Side-chain swaps in a minibinder against a DUF4313 domain-containing protein

The target is a DUF4313 domain-containing protein from Bacteroidales.

Target sequence: MIMAKKVIKVGGCKFILLRWRDKWVFPLISYYLSGKDSPIYFALFSWNLKEGKFVRETTVTINFPKKPRGFCCQFVDTQNNGSSIIDWLVDNGFGLETKRSVTSGLTSYPEFYFVGGVNFHKYRRFCDDHPEISKFLRI

Starting binder sequence: GIDPEYEMEKYAKGLVELLEASLGDVKAAAKAVKSVTAAYLVNMRLNDAKPDKEFVKSLEEALKIVEKTGDIQKAVDKLKKKYSKFFQ

Predicted complex (target, then binder):
Amino acid sequence: MIMAKKVIKVGGCKFILLRWRDKWVFPLISYYLSGKDSPIYFALFSWNLKEGKFVRETTVTINFPKKPRGFCCQFVDTQNNGSSIIDWLVDNGFGLETKRSVTSGLTSYPEFYFVGGVNFHKYRRFCDDHPEISKFLRI
Amino acid sequence: GIDPEYEMEKYAKGLVELLEASLGDVKAAAKAVKSVTAAYLVNMRLNDAKPDKEFVKSLEEALKIVEKTGDIQKAVDKLKKKYSKFFQ
């Protein structure tokens, strides 16, 4: 399935936005400070024209630094985002389900293998190459 | 810079985990091998690094085993044997 894309230019950089629900979002990829092997942080941002800033729409990942996690994997916050976020990640080429999960309290969070996603590497590299993105994030 | 051996470790370990979770599901296993192979090649290109030819060949062989024989465990065993340093 071919997913919709939109390009915007901000601060001399071309941002490739993806369609998520009724919004155009930029996947921001970084890492949590706590946990083994630099746990992946993955969040979706939209461009707010009035503020001239990227606004976080949701954090896709959830971090459990003291719980076992597959190598190069991270847990997905399906509690706040619904299970459809897993389909969105797969459809947009961000990786594959591992069929494992972690339980925190009464809630189970699926594990996702991001390193197996072509688009994960493209957006991760873009974020790494453009540290000036932080200037356009709403504080 | 990237460490080519660490890159191979990331993809080999991740793929074996996915294949072991997909035993008995040839379609899912084949998808996993294809996705990991593509991701490895793109990542190496993005880092201006040459993919390891023997690793790519090993991933392609794993796909052939899965698609032609359906024996996912055989594909896992061959990868673990050839890249045993990543799995101990």

Every structure and every effect on binding described here comes from computational prediction, not from measurement.

Engineered into the starting binder, our first parent sequence, the Y6M swap is predicted to preserve binding. Y6, on the binder's first helix, rests against target F71, whereas methionine finds no lasting partner. That aromatic contact therefore seems dispensable here, but with nothing gained, the parent keeps Y6.

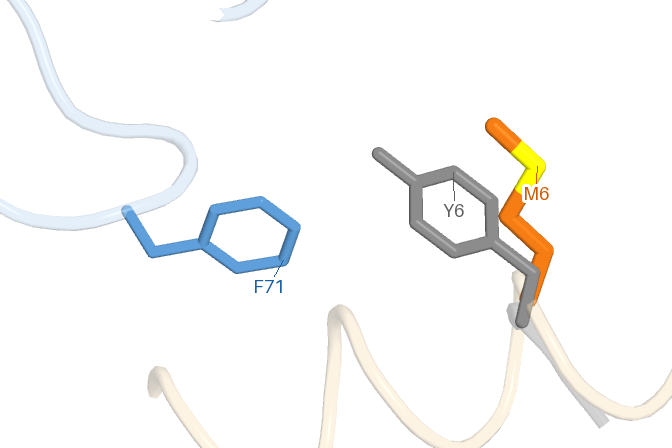
Y6M beside target F71, with the old side chain in gray, the new one in orange and the target residue in blue. Only one of the repeated predictions is pictured each time, with dashes for its possible hydrogen bonds; the discussion ignores those that don't recur across predictions.

If A39Q is made, the binder is expected to bind far worse. A39, on the second helix, sits against target G116, and with glutamine the model cannot place the binder reliably. Glycine has no side chain, so a methyl group can approach its backbone closely, probably leaving no room for anything longer. Alanine stays.

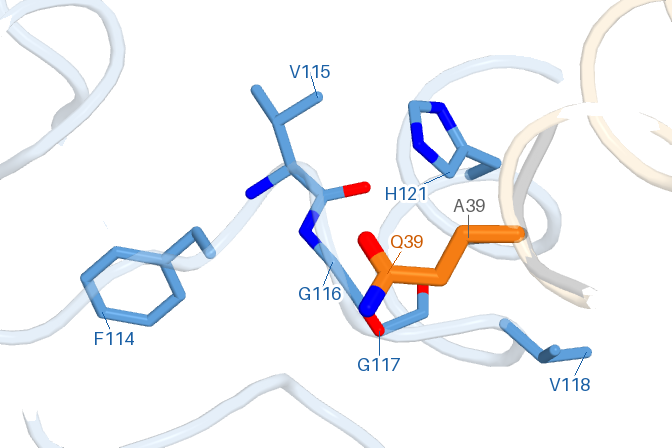
A39Q laid onto the parent's pose, with target F114, V115, G116, G117, V118 and H121.

The G14I candidate's affinity is estimated to be far lower than the parent's. G14, in the first helix, only grazes target Y113, and isoleucine leaves the binder without a convincing bound position. Glycine usually destabilizes a helix, but here its small size may let the helix lie close to the target. It is retained.

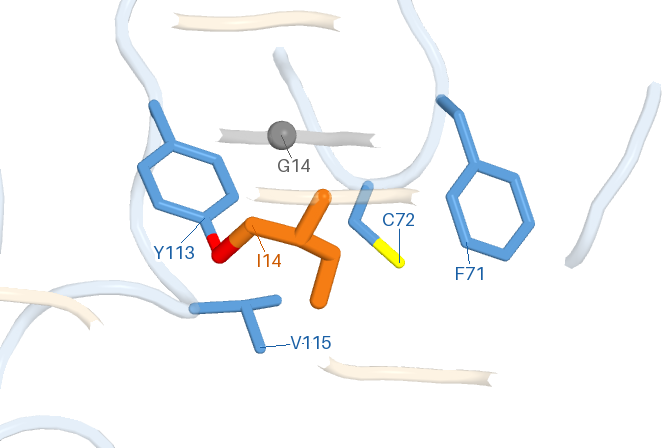
G14I with target F71, C72, Y113 and V115.

The binder with A39L is predicted to underperform the parent by a wide margin, and is set aside. Where alanine fits against target G116, leucine gives no dependable complex. Since a hydrophobic replacement fares as badly as polar glutamine, size is the likely problem.

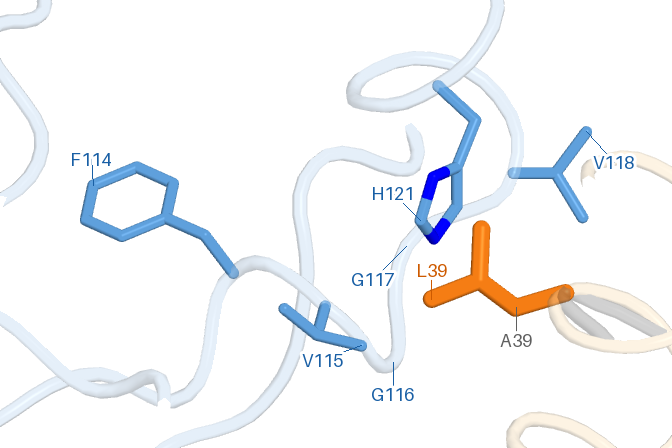
A39L laid onto the parent's pose, with target F114 through V118 and H121.

Following Y11F, the modelled complex shows greatly improved binding. Y11, in the first helix, lies against target V115 and hydrogen-bonds to target H121. Phenylalanine lacks the hydroxyl and instead packs against both residues, while binder S35 gains a hydrogen bond to the backbone of target G116. Burying a hydroxyl means stripping water from it, and the original bond may not have repaid that cost. This candidate becomes the parent sequence.

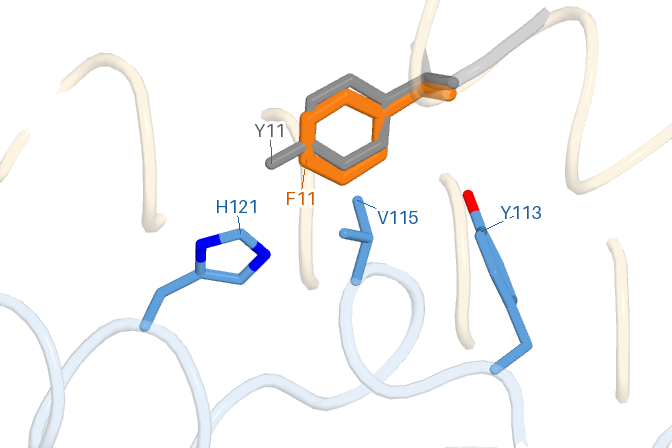
Y11F with target Y113, V115 and H121.

Next comes N43S, whose computed binding is weaker than the parent's. N43, on the second helix, both touches and hydrogen-bonds to target H121; the shorter serine keeps the touch but loses the bond. Binder L46 also stops packing against target R125, and binder K10 and R45 come near the like-charged target R124 and K122, respectively. Asparagine's reach may help position the helix, and it stays.

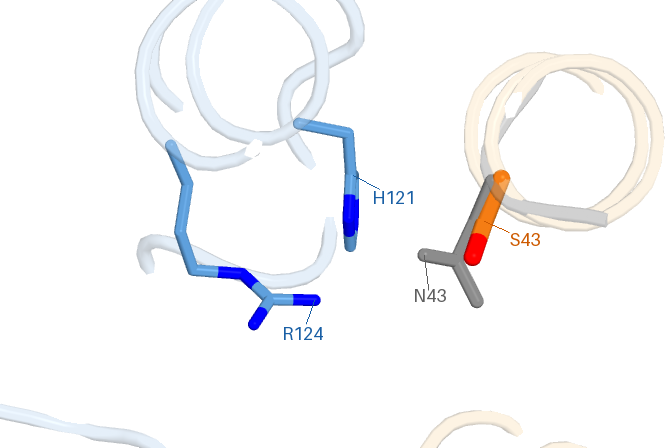
N43S with target H121 and R124.

Introduced into the parent, L15F is predicted to loosen binding sharply. L15, in the first helix, just brushes target Y113, and phenylalanine makes no persistent target contact. The losses appear on the second helix: A39 parts from target G117 and V118, and L46 loses its backbone hydrogen bond to target R125. Perhaps the ring disturbs how the binder's helices fit together. The swap is dropped.

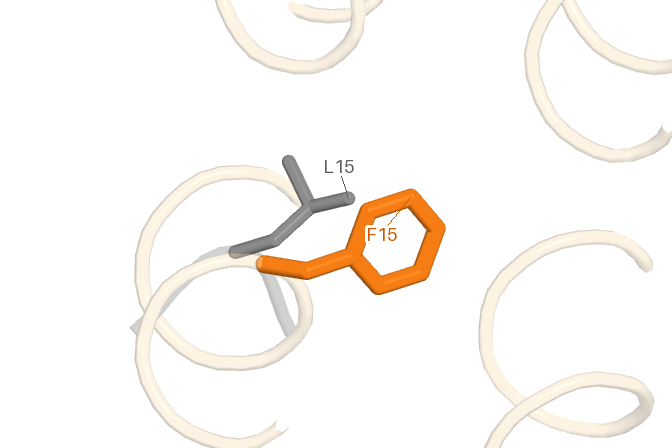
L15F, with no target residue close enough to be drawn.

If A32F/L46D is made, binding is expected to be far worse. Both positions are on the second helix. A32 scarcely reaches target L96, while L46 lies across target H121, K122 and R125. The candidate has no trustworthy bound arrangement and is discarded. Aspartate might seem suited to basic neighbors, but lysine and arginine also have hydrocarbon stems that leucine can cover. Either that loss or crowding at binder position 32 could be responsible.

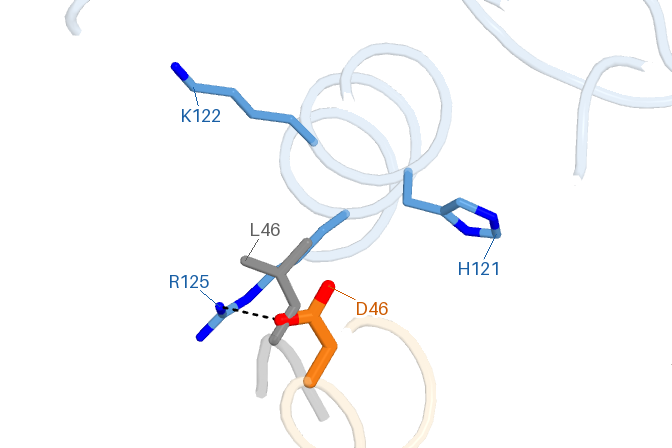
L46D with target H121, K122 and R125.

The affinity of the L46Y candidate is estimated to fall far below the parent's. Tyrosine still contacts target K122 and R125 and keeps the backbone hydrogen bond, but it no longer packs against target H121. A flat ring may fit this patch less well than branched leucine, though the contacts only partly explain so large a drop. L46 remains.

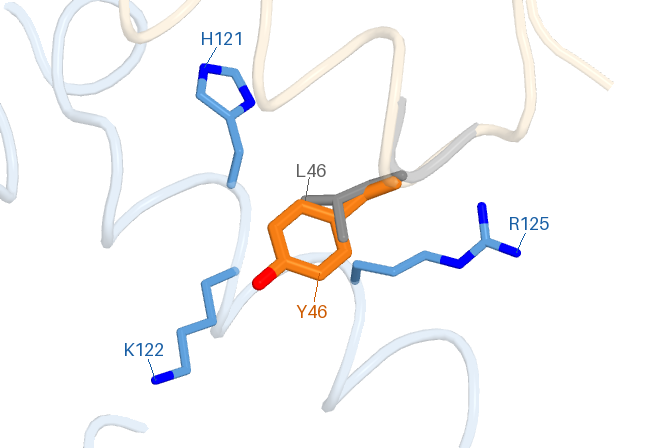
L46Y with target H121, K122 and R125.

The binder with Y6S/L46I badly underperforms the parent in the prediction. Serine gives up target F71, and isoleucine holds target H121 and R125 but loses K122. Binder E17 gains contacts with target G70 and F71, while binder K10 loses its backbone hydrogen bond to target Y113 and binder A39 leaves target G117. The tolerance of Y6M casts suspicion on L46I, but neither swap is tested alone. Neither is carried forward.

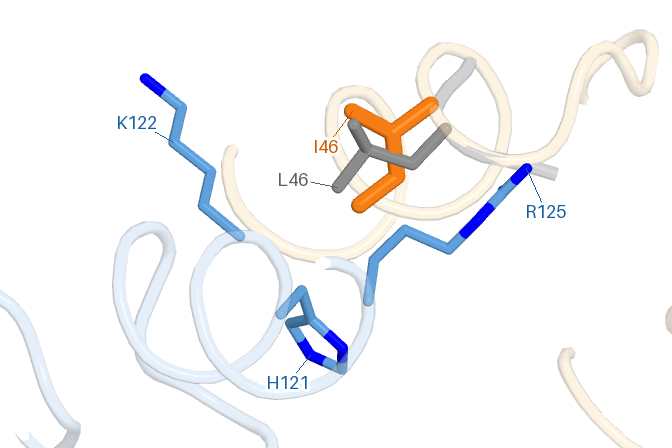
L46I with target H121, K122 and R125.

Following K13R/S22N, the complex shows improved predicted binding. R13, in the first helix, leans on target F71 just as lysine did. In a binder loop, S22 had no regular target contact, and asparagine now lightly touches target K99. Arginine's flat guanidinium group may suit the aromatic ring, and asparagine offers extra reach, but the credit cannot be divided. Both swaps enter the parent sequence.

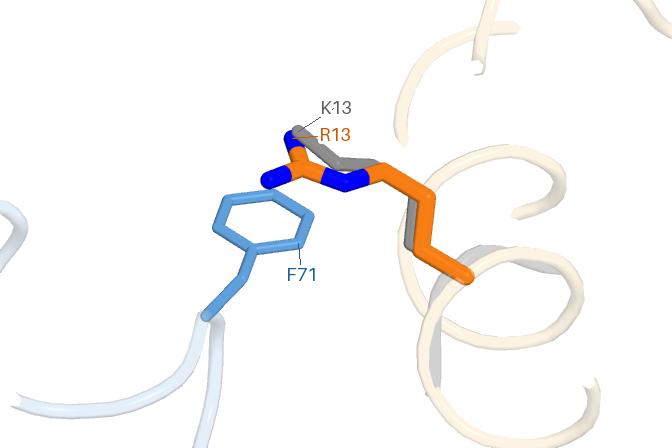
K13R with target F71.

For the L46W candidate, computed binding is far weaker than the parent's. Tryptophan touches target K122 and R125, but loses both leucine's packing against target H121 and the backbone hydrogen bond to R125. As with tyrosine, shape appears to matter more than added surface, and leucine is kept.

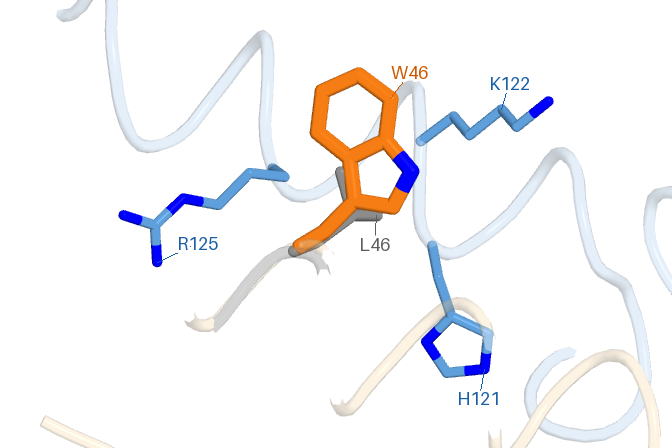
L46W with target H121, K122 and R125.

Built into the parent, E17M is predicted to tighten binding. E17, in the first helix, forms a salt bridge with target R100. Methionine trades this for packing against target C73, T98, R100 and Y113. A salt bridge open to water often contributes little, and a flexible, nonpolar chain probably makes better use of this surface. M17 joins the parent sequence.

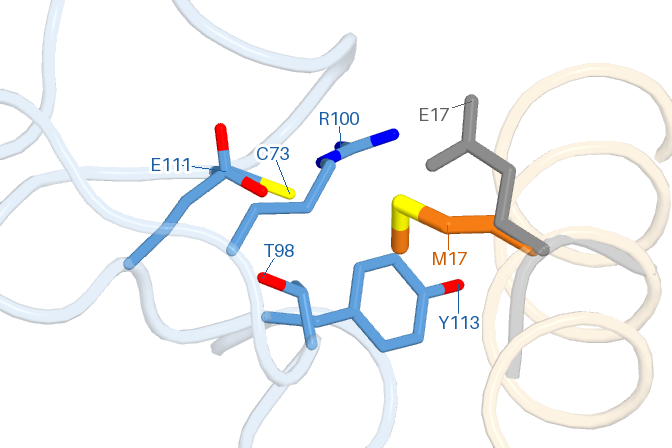
E17M with target C73, T98, R100, E111 and Y113.

If A39H is made, the model expects much poorer binding. In this parent, A39 nestles against target G116, G117 and V118, and with histidine no reliable complex emerges. An amide, an aliphatic chain and now a ring all point to a lack of space, so alanine stays.

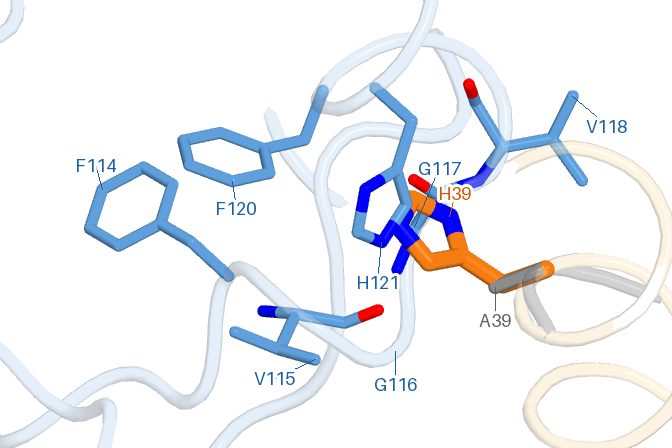
A39H laid onto the parent's pose, with target F114 through V118, F120 and H121.

The M17W candidate's estimated affinity is close to the parent's. Tryptophan keeps target T98 and R100 and exchanges target C73 and Y113 for G70 and E111. It adds a hydrogen bond to E111 and a backbone hydrogen bond to R100, while binder L18 picks up target T98. The site seems roomy enough for either side chain, with the gains perhaps offsetting the losses. The parent keeps methionine.

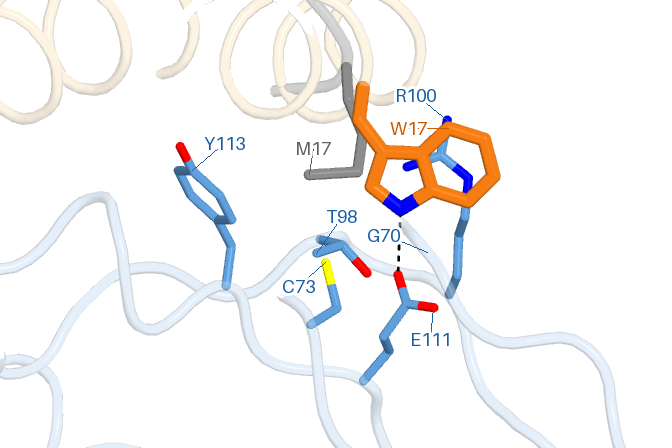
M17W with target G70, C73, T98, R100, E111 and Y113.

The binder with L18M/A39L is predicted to fall far short of the parent. L18, in the first helix, normally contacts target L96 and Y113, and A39 meets target G116 through V118, but this candidate cannot be placed with confidence. A39L alone was already damaging in an earlier parent, so we learn little about L18M. Both swaps are dropped.

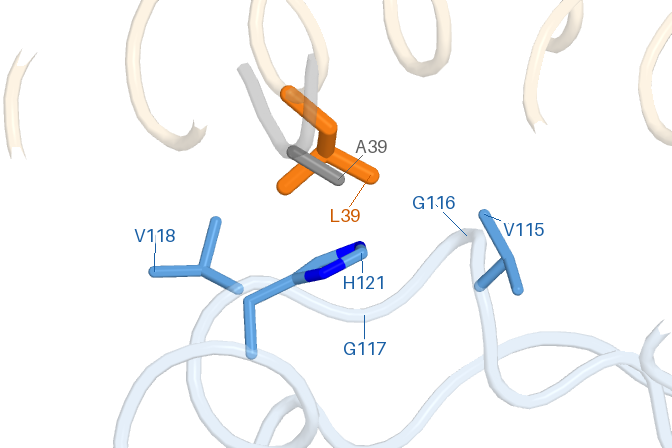
A39L with target V115, G116, G117, V118 and H121.

The best design overall carries Y11F/K13R/E17M/S22N. Its predicted binding is far better than that of the starting binder, and its interface is modelled with confidence.

Final binder sequence: GIDPEYEMEKFARGLVMLLEANLGDVKAAAKAVKSVTAAYLVNMRLNDAKPDKEFVKSLEEALKIVEKTGDIQKAVDKLKKKYSKFFQ

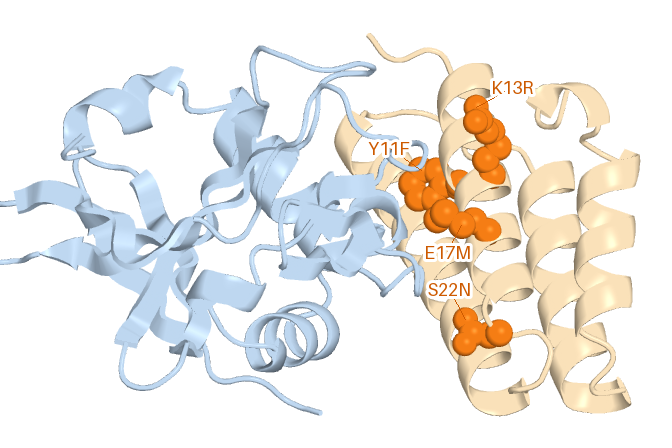
The whole final complex, with the target in pale blue, the binder in pale orange and the side chains that differ from the start as orange spheres.

Taken together, the predictions favor two closely fitting helices with nonpolar side chains at a few key sites. On the binder's first helix, they prefer phenylalanine to tyrosine at position 11, against target V115 and H121. At position 17 they prefer methionine to glutamate, with tryptophan doing about as well, against target T98 and R100. Binder R13 and N22 are favored as a pair, the first on target F71 and the second hydrogen-bonded to target K99 in the final model. Binder position 6 accepts tyrosine or methionine.

On the second helix, the predictions favor alanine at 39 against target G116 through V118, asparagine at 43 for hydrogen bonding to target H121 and, in the final model, R124, and leucine at 46 across target H121, K122 and R125. They argue against adding bulk at binder positions 14, 15 and 39, shortening N43 to serine, or replacing L46 with an aromatic residue.